The target is a carrier domain-containing protein from Streptomycetaceae.

Target sequence: MGESFVLNAESDEPTPTEARVTAIWAEVLQHDAFGPDDNFFAVGGHSMTATLVTYQLRDEWGVEFPLTLIFEHSTVRELASMIDRAKAEAVDSDTVTG

Starting nanobody, numbered sequentially along the chain: EVQLVESGGGLVQPGGSLTLSCAASGSTSSIIAMAWYRQAPGKKRELVAGIDKSGNTAYMDSVKGRFTISRDNAKNSVYLQMNSLRAEDTAVYYCAAFLLSSSGSGGLQGYWGQGTLVTVSS

A model of the two together, with the target as the first chain:
């Protein structure tokens, strides 16, 4: 029973995508009292802030994100993982099909 | 396509008040939310306040209790009442409108006005 319950499988450092998503949430929510596994709506999110976050994510990555994205992937970690998968799949699809 | 025209900026003394207005025209029925951002010299553009079709609002902490965002659906307009102005409120204020795109994905689109300057100086 020697494992740290917080940091064993992930580093202390956020991924680049997690860092940028965190910054966007903090700007929109006006606080940074959340970690990568906290639910957006539990830390002060609602429909207006979801709209603002979704727009800034589209602006940041230039990828078509639906407004439902943050409801389906409600944590920084999930959202960052989905973004990274979408980027990786686009590259793999080009390679495979091309 | 949406066009946004801001007005109401100007020079004001600390402690003073201004009302900013933003009128939307064009395909305004698709607008789901409108917001005010600001950018001070040498700083990144930052959210000030937003309001959606249901009346839900978001404010940056430093303006809560001093600024009020409101909307007039009949005029497709959003307003920012700014009270108790401080030197740090000096910035160019930009209106933004957020729309659901009809392009395949149903993604979110944004339109921006030209900006209106607010200067708070004694």
């Amino acid at each position: 029973m020697g494992e740290s319950f917080v940091l064993n499988a992930e580093s202390d450092e956020p991924t680049p995508t997690e860092a940028r998503v965190t910054a966007i949430w903090a700007e929109v929510l006006q606080h940074d009292a959340f970690g990568p596994d906290d639910n957006f709506f539990a830390v002060g999110g609602h429909s207006m802030t979801a709209t603002l976050v979704t727009y800034q994510l589209r602006d940041e990555w230039g990828v078509e994100f639906p407004l439902t994205l943050i409801f389906e992937h409600s944590t920084v970690r999930e959202l960052a993982s989905m973004i990274d998968r979408a980027k990786a799949e686009a590259v793999d699809s080009d390679t495979v099909t091309g | 396509e949406v066009q946004l025209v801001e007005s109401g900026g100007g020079l004001v003394q600390p402690g003073g008040s201004l009302t900013l207005s933003c009128a939307a025209s064009g395909s305004t029925s698709s607008i789901i939310a409108m917001a005010w951002y600001r950018q001070a010299p040498g700083k990144k553009r930052e959210l000030v306040a937003g309001i959606d079709k249901s009346g839900n609002t978001a404010y940056m902490d430093s303006v809560k209790g001093r600024f009020t965002i409101s909307r007039d659906n009949a005029k497709n307009s959003v307003y920012l009442q700014m009270n108790s102005l401080r030197a740090e409120d000096t910035a160019v204020y930009y209106c933004a409108a957020f729309l659901l795109s009809s392009s395949g994905s149903g993604g979110l689109q944004g339109y921006w006005g030209q900006g209106t300057l607010v200067t708070v100086s004694s």

All structures here are predicted, and each binding outcome is computed from the modelled interface rather than measured.

## Step 1: L108→G

In the binder's CDR3, L108 lies against target T51, T54 and Y55 and has a backbone hydrogen bond with R58. What does L108→G do?

Prediction: Predicted affinity falls sharply, and no reliable complex emerges. Glycine probably leaves this patch uncovered and loosens the loop.

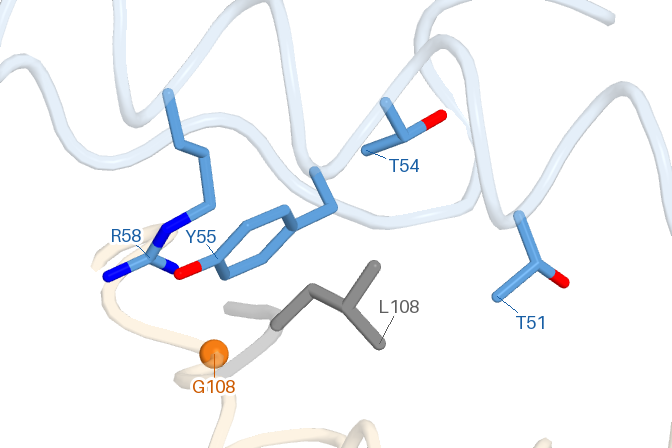
L108→G laid onto the earlier pose, with the old side chain gray, the new residue orange, and target T51, T54, Y55 and R58 blue. Each close-up shows one of several predicted models, with close polar atoms joined by dashes; some don't hold up in repeat predictions, and the text doesn't count them.

## Step 2: L108→V

How does the binder fare with L108→V, which offers target T51, T54 and Y55 a shorter hydrophobic side chain?

Prediction: The calculation strongly disfavors it and cannot place the binder with confidence. Valine may lack leucine's reach.

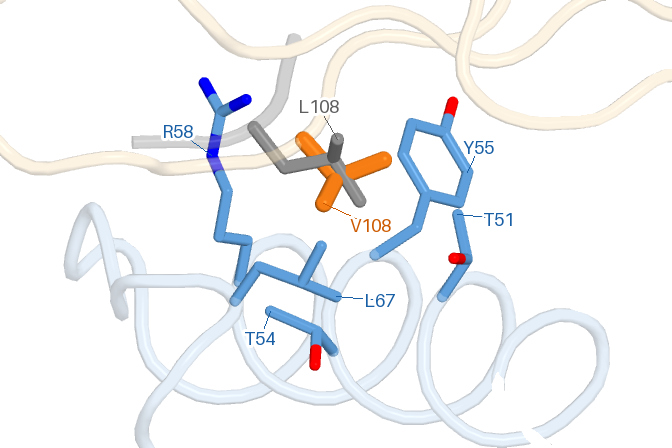
L108→V with target T51, T54, Y55 and R58.

## Step 3: F98→I

F98, in the binder's CDR3, rests on the target's helical residues T51, L52 and Y55. What follows from F98→I?

Prediction: There is a large predicted loss, with no dependable pose. A flat ring probably covers this surface better than a branched chain.

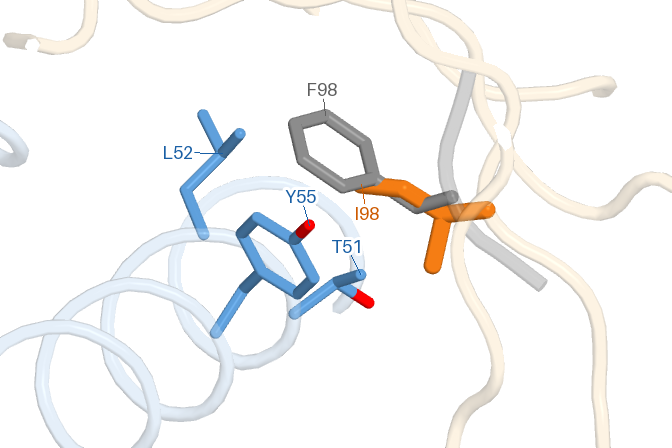
F98→I with target T51, L52 and Y55.

## Step 4: L100→R and L108→G

In the binder's CDR3, L100 contacts target L67, while L108 covers target T51, T54 and Y55. What happens with L100→R and L108→G together?

Prediction: Predicted binding is greatly reduced and the pose is uncertain. L108→G was already costly alone, so arginine's effect is unknown.

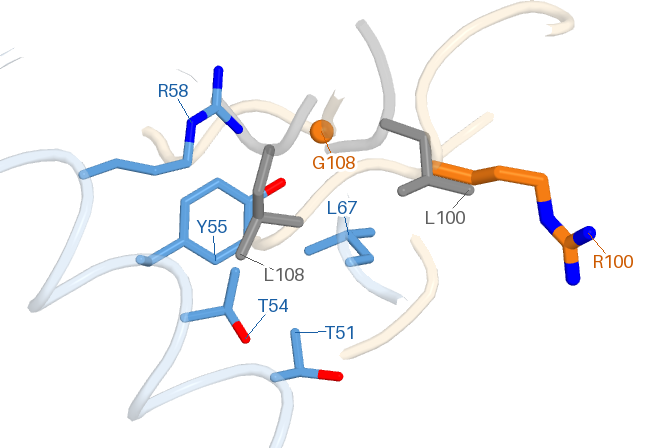
L100→R and L108→G with target T51, T54, Y55, R58 and L67.

## Step 5: I32→N

I32, in the binder's CDR1, only grazes target T51 and L67. Does the polar swap I32→N matter?

Prediction: Predicted affinity falls, and the binder's placement is unclear. Such light contacts hardly explain this, though isoleucine may support the loop's shape.

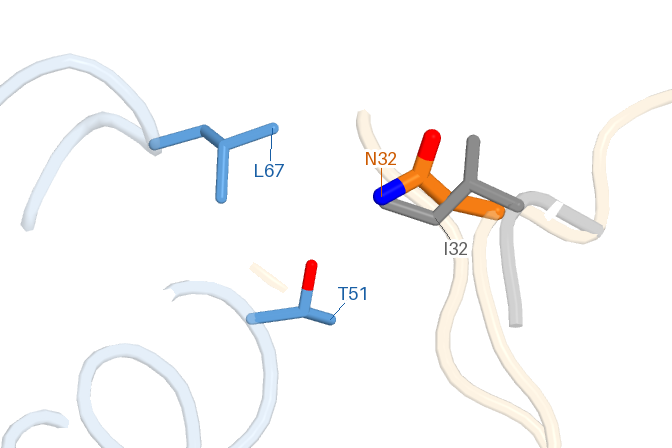
I32→N laid onto the earlier pose, with target T51 and L67.

## Step 6: G107→L and G110→D

The starting nanobody is still the best design so far. In its CDR3, G107 brushes target F65 and P66, and G110 brushes target Y55. What do G107→L and G110→D bring?

Prediction: Predicted affinity rises, and both swaps carry forward. L107 settles against target E64 and P66, while D110 meets target Y55 and forms a salt bridge with R58. Binder Y37 now contacts target Y55 and hydrogen-bonds to Q56, although binder K44 approaches the similarly positive target R20. Added packing and charge pairing probably help, but this step cannot separate the swaps.

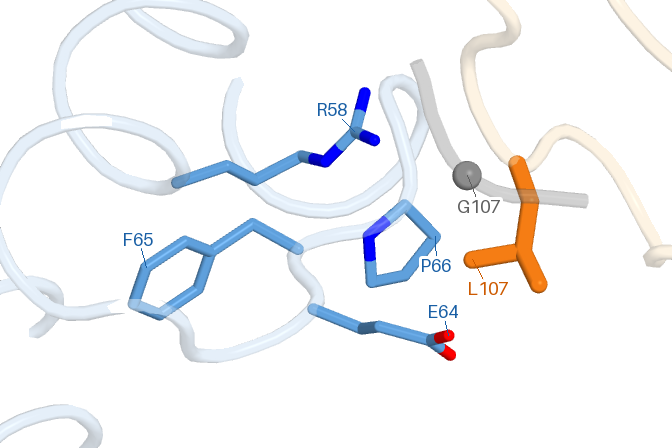
G107→L with target R58, E64, F65 and P66.

## Step 7: F98→A

In the updated binder, F98 sits against target T51 and Y55. What if F98→A trims it to a methyl group?

Prediction: The swap is predicted to destabilize the complex greatly, leaving no trustworthy pose. Removing the ring likely opens a gap.

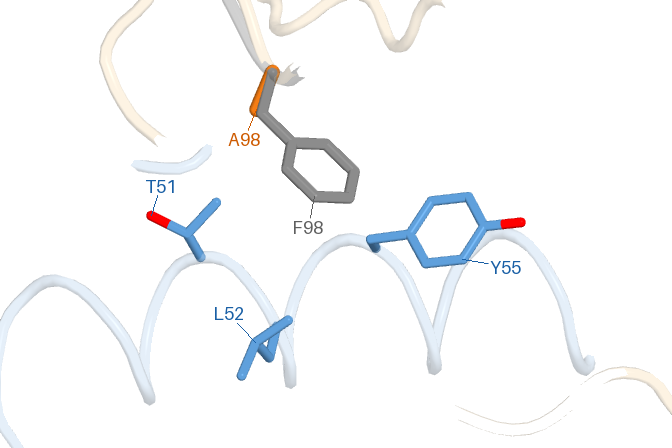
F98→A laid onto the earlier pose, with target T51, L52 and Y55.

## Step 8: A33→V and L108→F

Binder A33, in CDR1, touches target M48, and binder L108 spans target T51, T54 and Y55. How do the bulkier A33→V and L108→F fare?

Prediction: The pair brings a large predicted loss. V33 touches target M48 and T51. F108 lies against target T54 and R58, without leucine's packing against T51 and Y55 or its backbone hydrogen bond. Hydrogen bonds from binder Y37 to target Q56 and binder D52 to target S47 also disappear, as does the like-charge encounter at target R20. Extra bulk at either position may shift the binder.

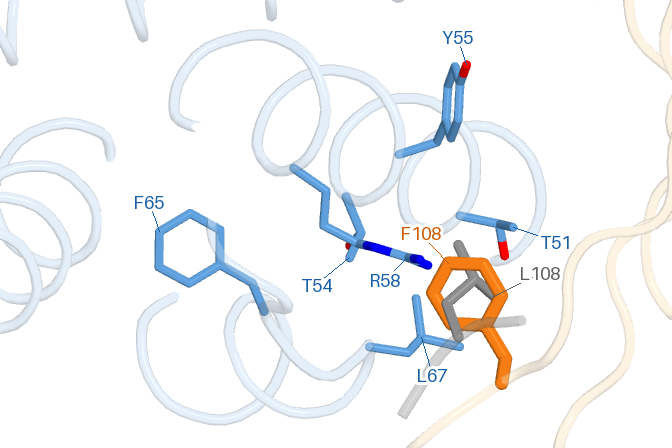
L108→F with target T51, T54, Y55 and R58.

## Step 9: D110→Q

Binder D110 leans on target Y55 and pairs with R58. What is the effect of the neutral swap D110→Q?

Prediction: Predicted affinity falls steeply, and the complex cannot be modelled reliably. Losing the salt bridge is a likely cause.

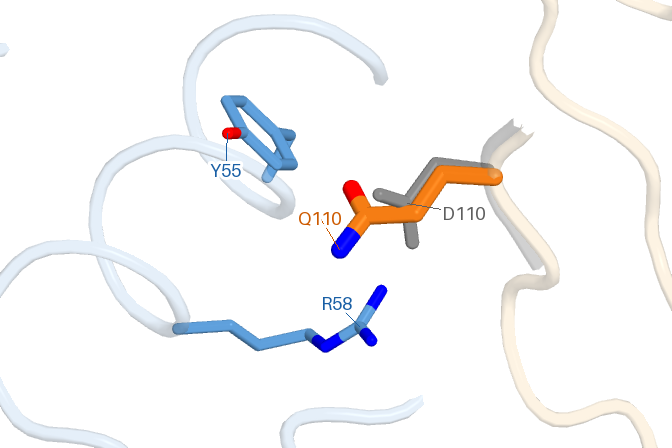
D110→Q laid onto the earlier pose, with target Y55 and R58.

## Step 10: Y59→S

Y59, in the binder's CDR2, makes only glancing contact with target Q30. What does Y59→S change?

Prediction: The calculation favors this swap, which joins the best design so far. S59 also just skims target Q30, so the contacts do not explain the gain.

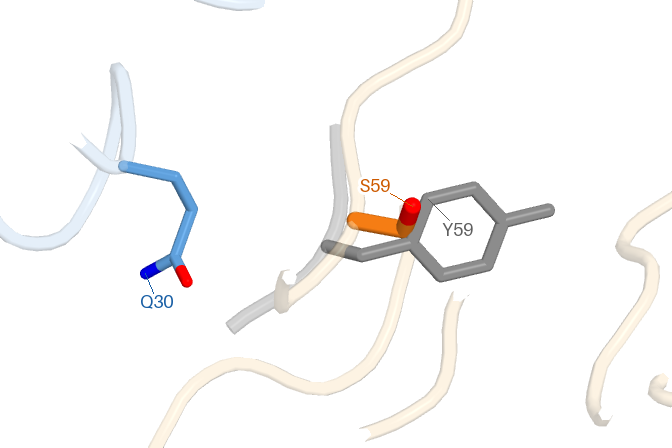
Y59→S with target Q30.

## Step 11: D110→K

Binder D110 presents a negative charge to target R58 and touches Y55. What if D110→K reverses that charge?

Prediction: Predicted binding is severely reduced, with no clear pose. Lysine may repel target R58, and like glutamine it cannot supply the salt bridge.

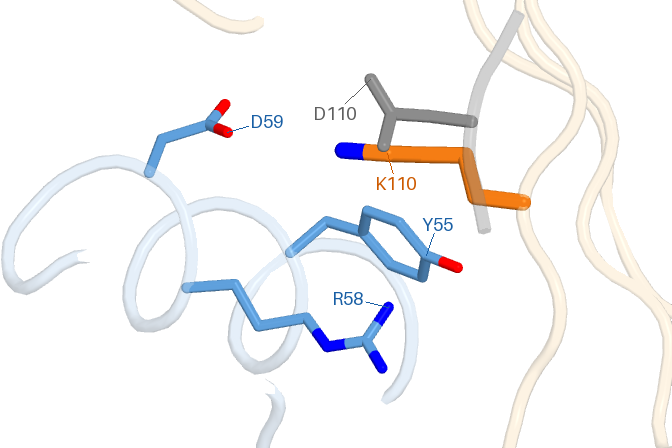
D110→K with target Y55, R58 and D59.

## Step 12: L107→I

Binder L107 lies along the target loop at E64, F65 and P66. How does its isomer compare in L107→I?

Prediction: Predicted binding is essentially unchanged, so leucine stays. I107 still contacts target E64 and P66, suggesting that this loop accepts either shape.

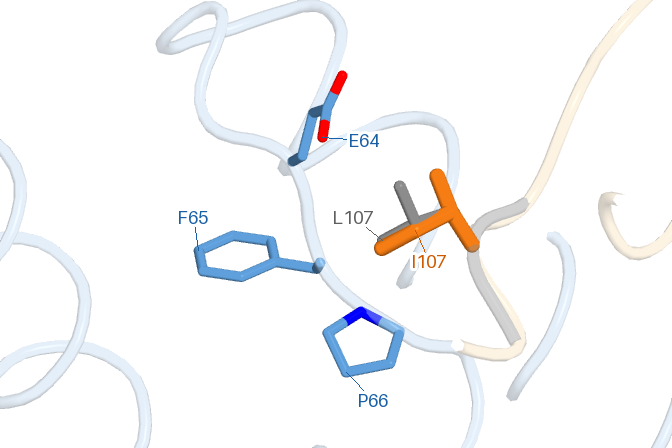
L107→I with target E64, F65 and P66.

## Step 13: A35→Y

A35, in the binder's CDR1, scarcely reaches target L52. What comes of adding a ring with A35→Y?

Prediction: The swap is heavily disfavored by the calculation, and no convincing pose results. There may be too little room for tyrosine.

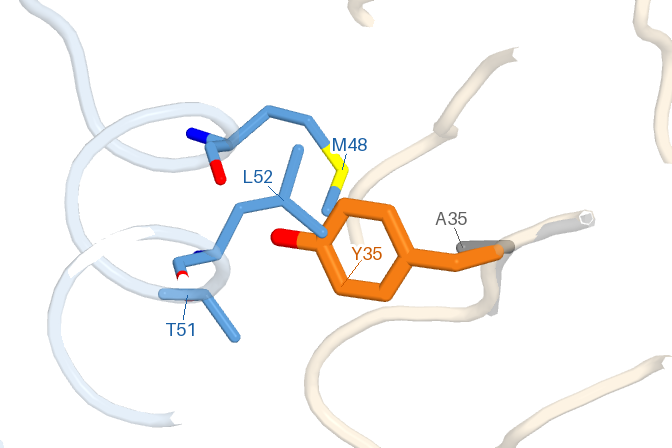
A35→Y laid onto the earlier pose, with target M48, T51 and L52.

## Step 14: A33→R

Binder A33 sets its methyl group against target M48. What does A33→R do there?

Prediction: Predicted affinity falls markedly, with the binder's position unresolved. A long, charged side chain probably fits poorly in this close hydrophobic contact.

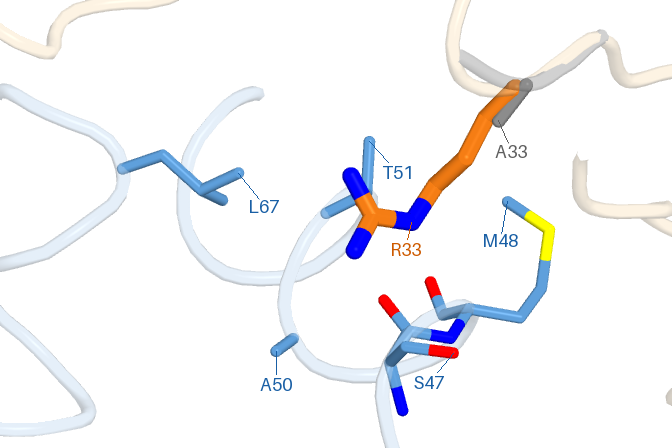
A33→R laid onto the earlier pose, with target S47, M48 and T51.

## Step 15: A58→M and Q109→W

Binder A58, in CDR2, lightly touches target V28, M48, T49 and L52. Binder Q109, in CDR3, grazes target R58. How do A58→M and Q109→W fare?

Prediction: Together they give a predicted loss. M58 presses against target L52 and binder L47 gains contact with target V28, while W109 still hardly meets target R58. These contacts do not explain the loss, and neither swap can be singled out.

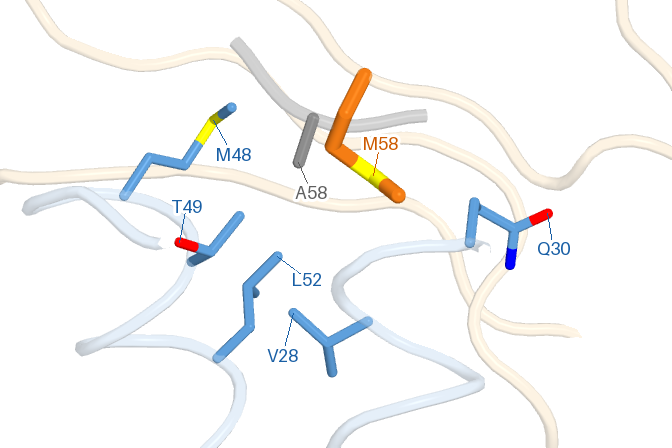
A58→M with target V28, M48, T49 and L52.

## Step 16: N56→L and T57→H

In the binder's CDR2, N56 hydrogen-bonds to target S47, and T57 has a backbone hydrogen bond with target H46. What follows from N56→L with T57→H?

Prediction: The pair is predicted to destabilize the complex substantially. Both bonds vanish, leaving L56 against target H46 and H57 just brushing target M48. Binder Y37 loses its bond to target Q56, and binder D52 its bond to the target M48 backbone. New packing, binder I32 with target T51 and binder M60 with target E27, apparently cannot replace this polar network.

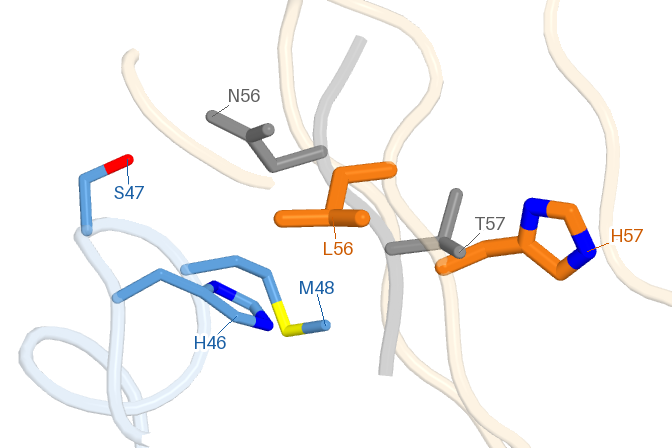
N56→L and T57→H with target H46, S47 and M48.

## Step 17: F98→L

Binder F98 covers target T51, L52 and Y55. What happens when F98→L offers them leucine?

Prediction: Predicted binding is greatly reduced, and the pose is unreliable. Taken with isoleucine and alanine, this suggests that the site needs phenylalanine's size or aromatic face.

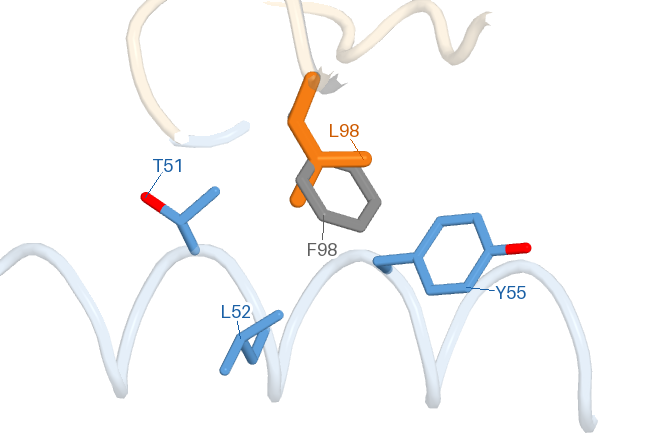
F98→L with target T51, L52 and Y55.

## What this target wants from a binder

The best design overall carries Y59→S, G107→L and G110→D. It shows a large predicted gain over the start, with moderate confidence in the modelled interface.

Final sequence: EVQLVESGGGLVQPGGSLTLSCAASGSTSSIIAMAWYRQAPGKKRELVAGIDKSGNTASMDSVKGRFTISRDNAKNSVYLQMNSLRAEDTAVYYCAAFLLSSSGSGLLQDYWGQGTLVTVSS

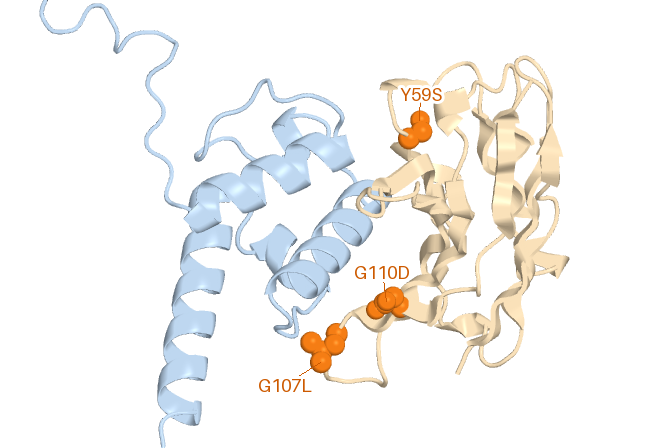
The final complex, with the target pale blue, the binder pale orange, and the side chains from Y59→S, G107→L and G110→D as orange spheres.

The predictions favor hydrophobic cover for the target helix from T51 to Y55, supplied by binder phenylalanine at 98 and leucine at 108, with support from Y37 and W112. They also favor aspartate at binder 110 facing target R58, and leucine or isoleucine at binder 107 against target E64 and P66.

The favored design keeps binder L100 against target L67, and hydrogen bonds from binder D52, N56 and T57 to target H46 through M48. It has small side chains at binder 33 and 35, and, for less clear reasons, isoleucine at 32 and serine at 59.

On the binder, the calculations argue against shrinking 98 or 108, removing the negative charge at 110, or placing arginine at 33 or tyrosine at 35. Trading the CDR2 hydrogen bonds for packing also looks unfavorable, though that evidence comes from a paired swap.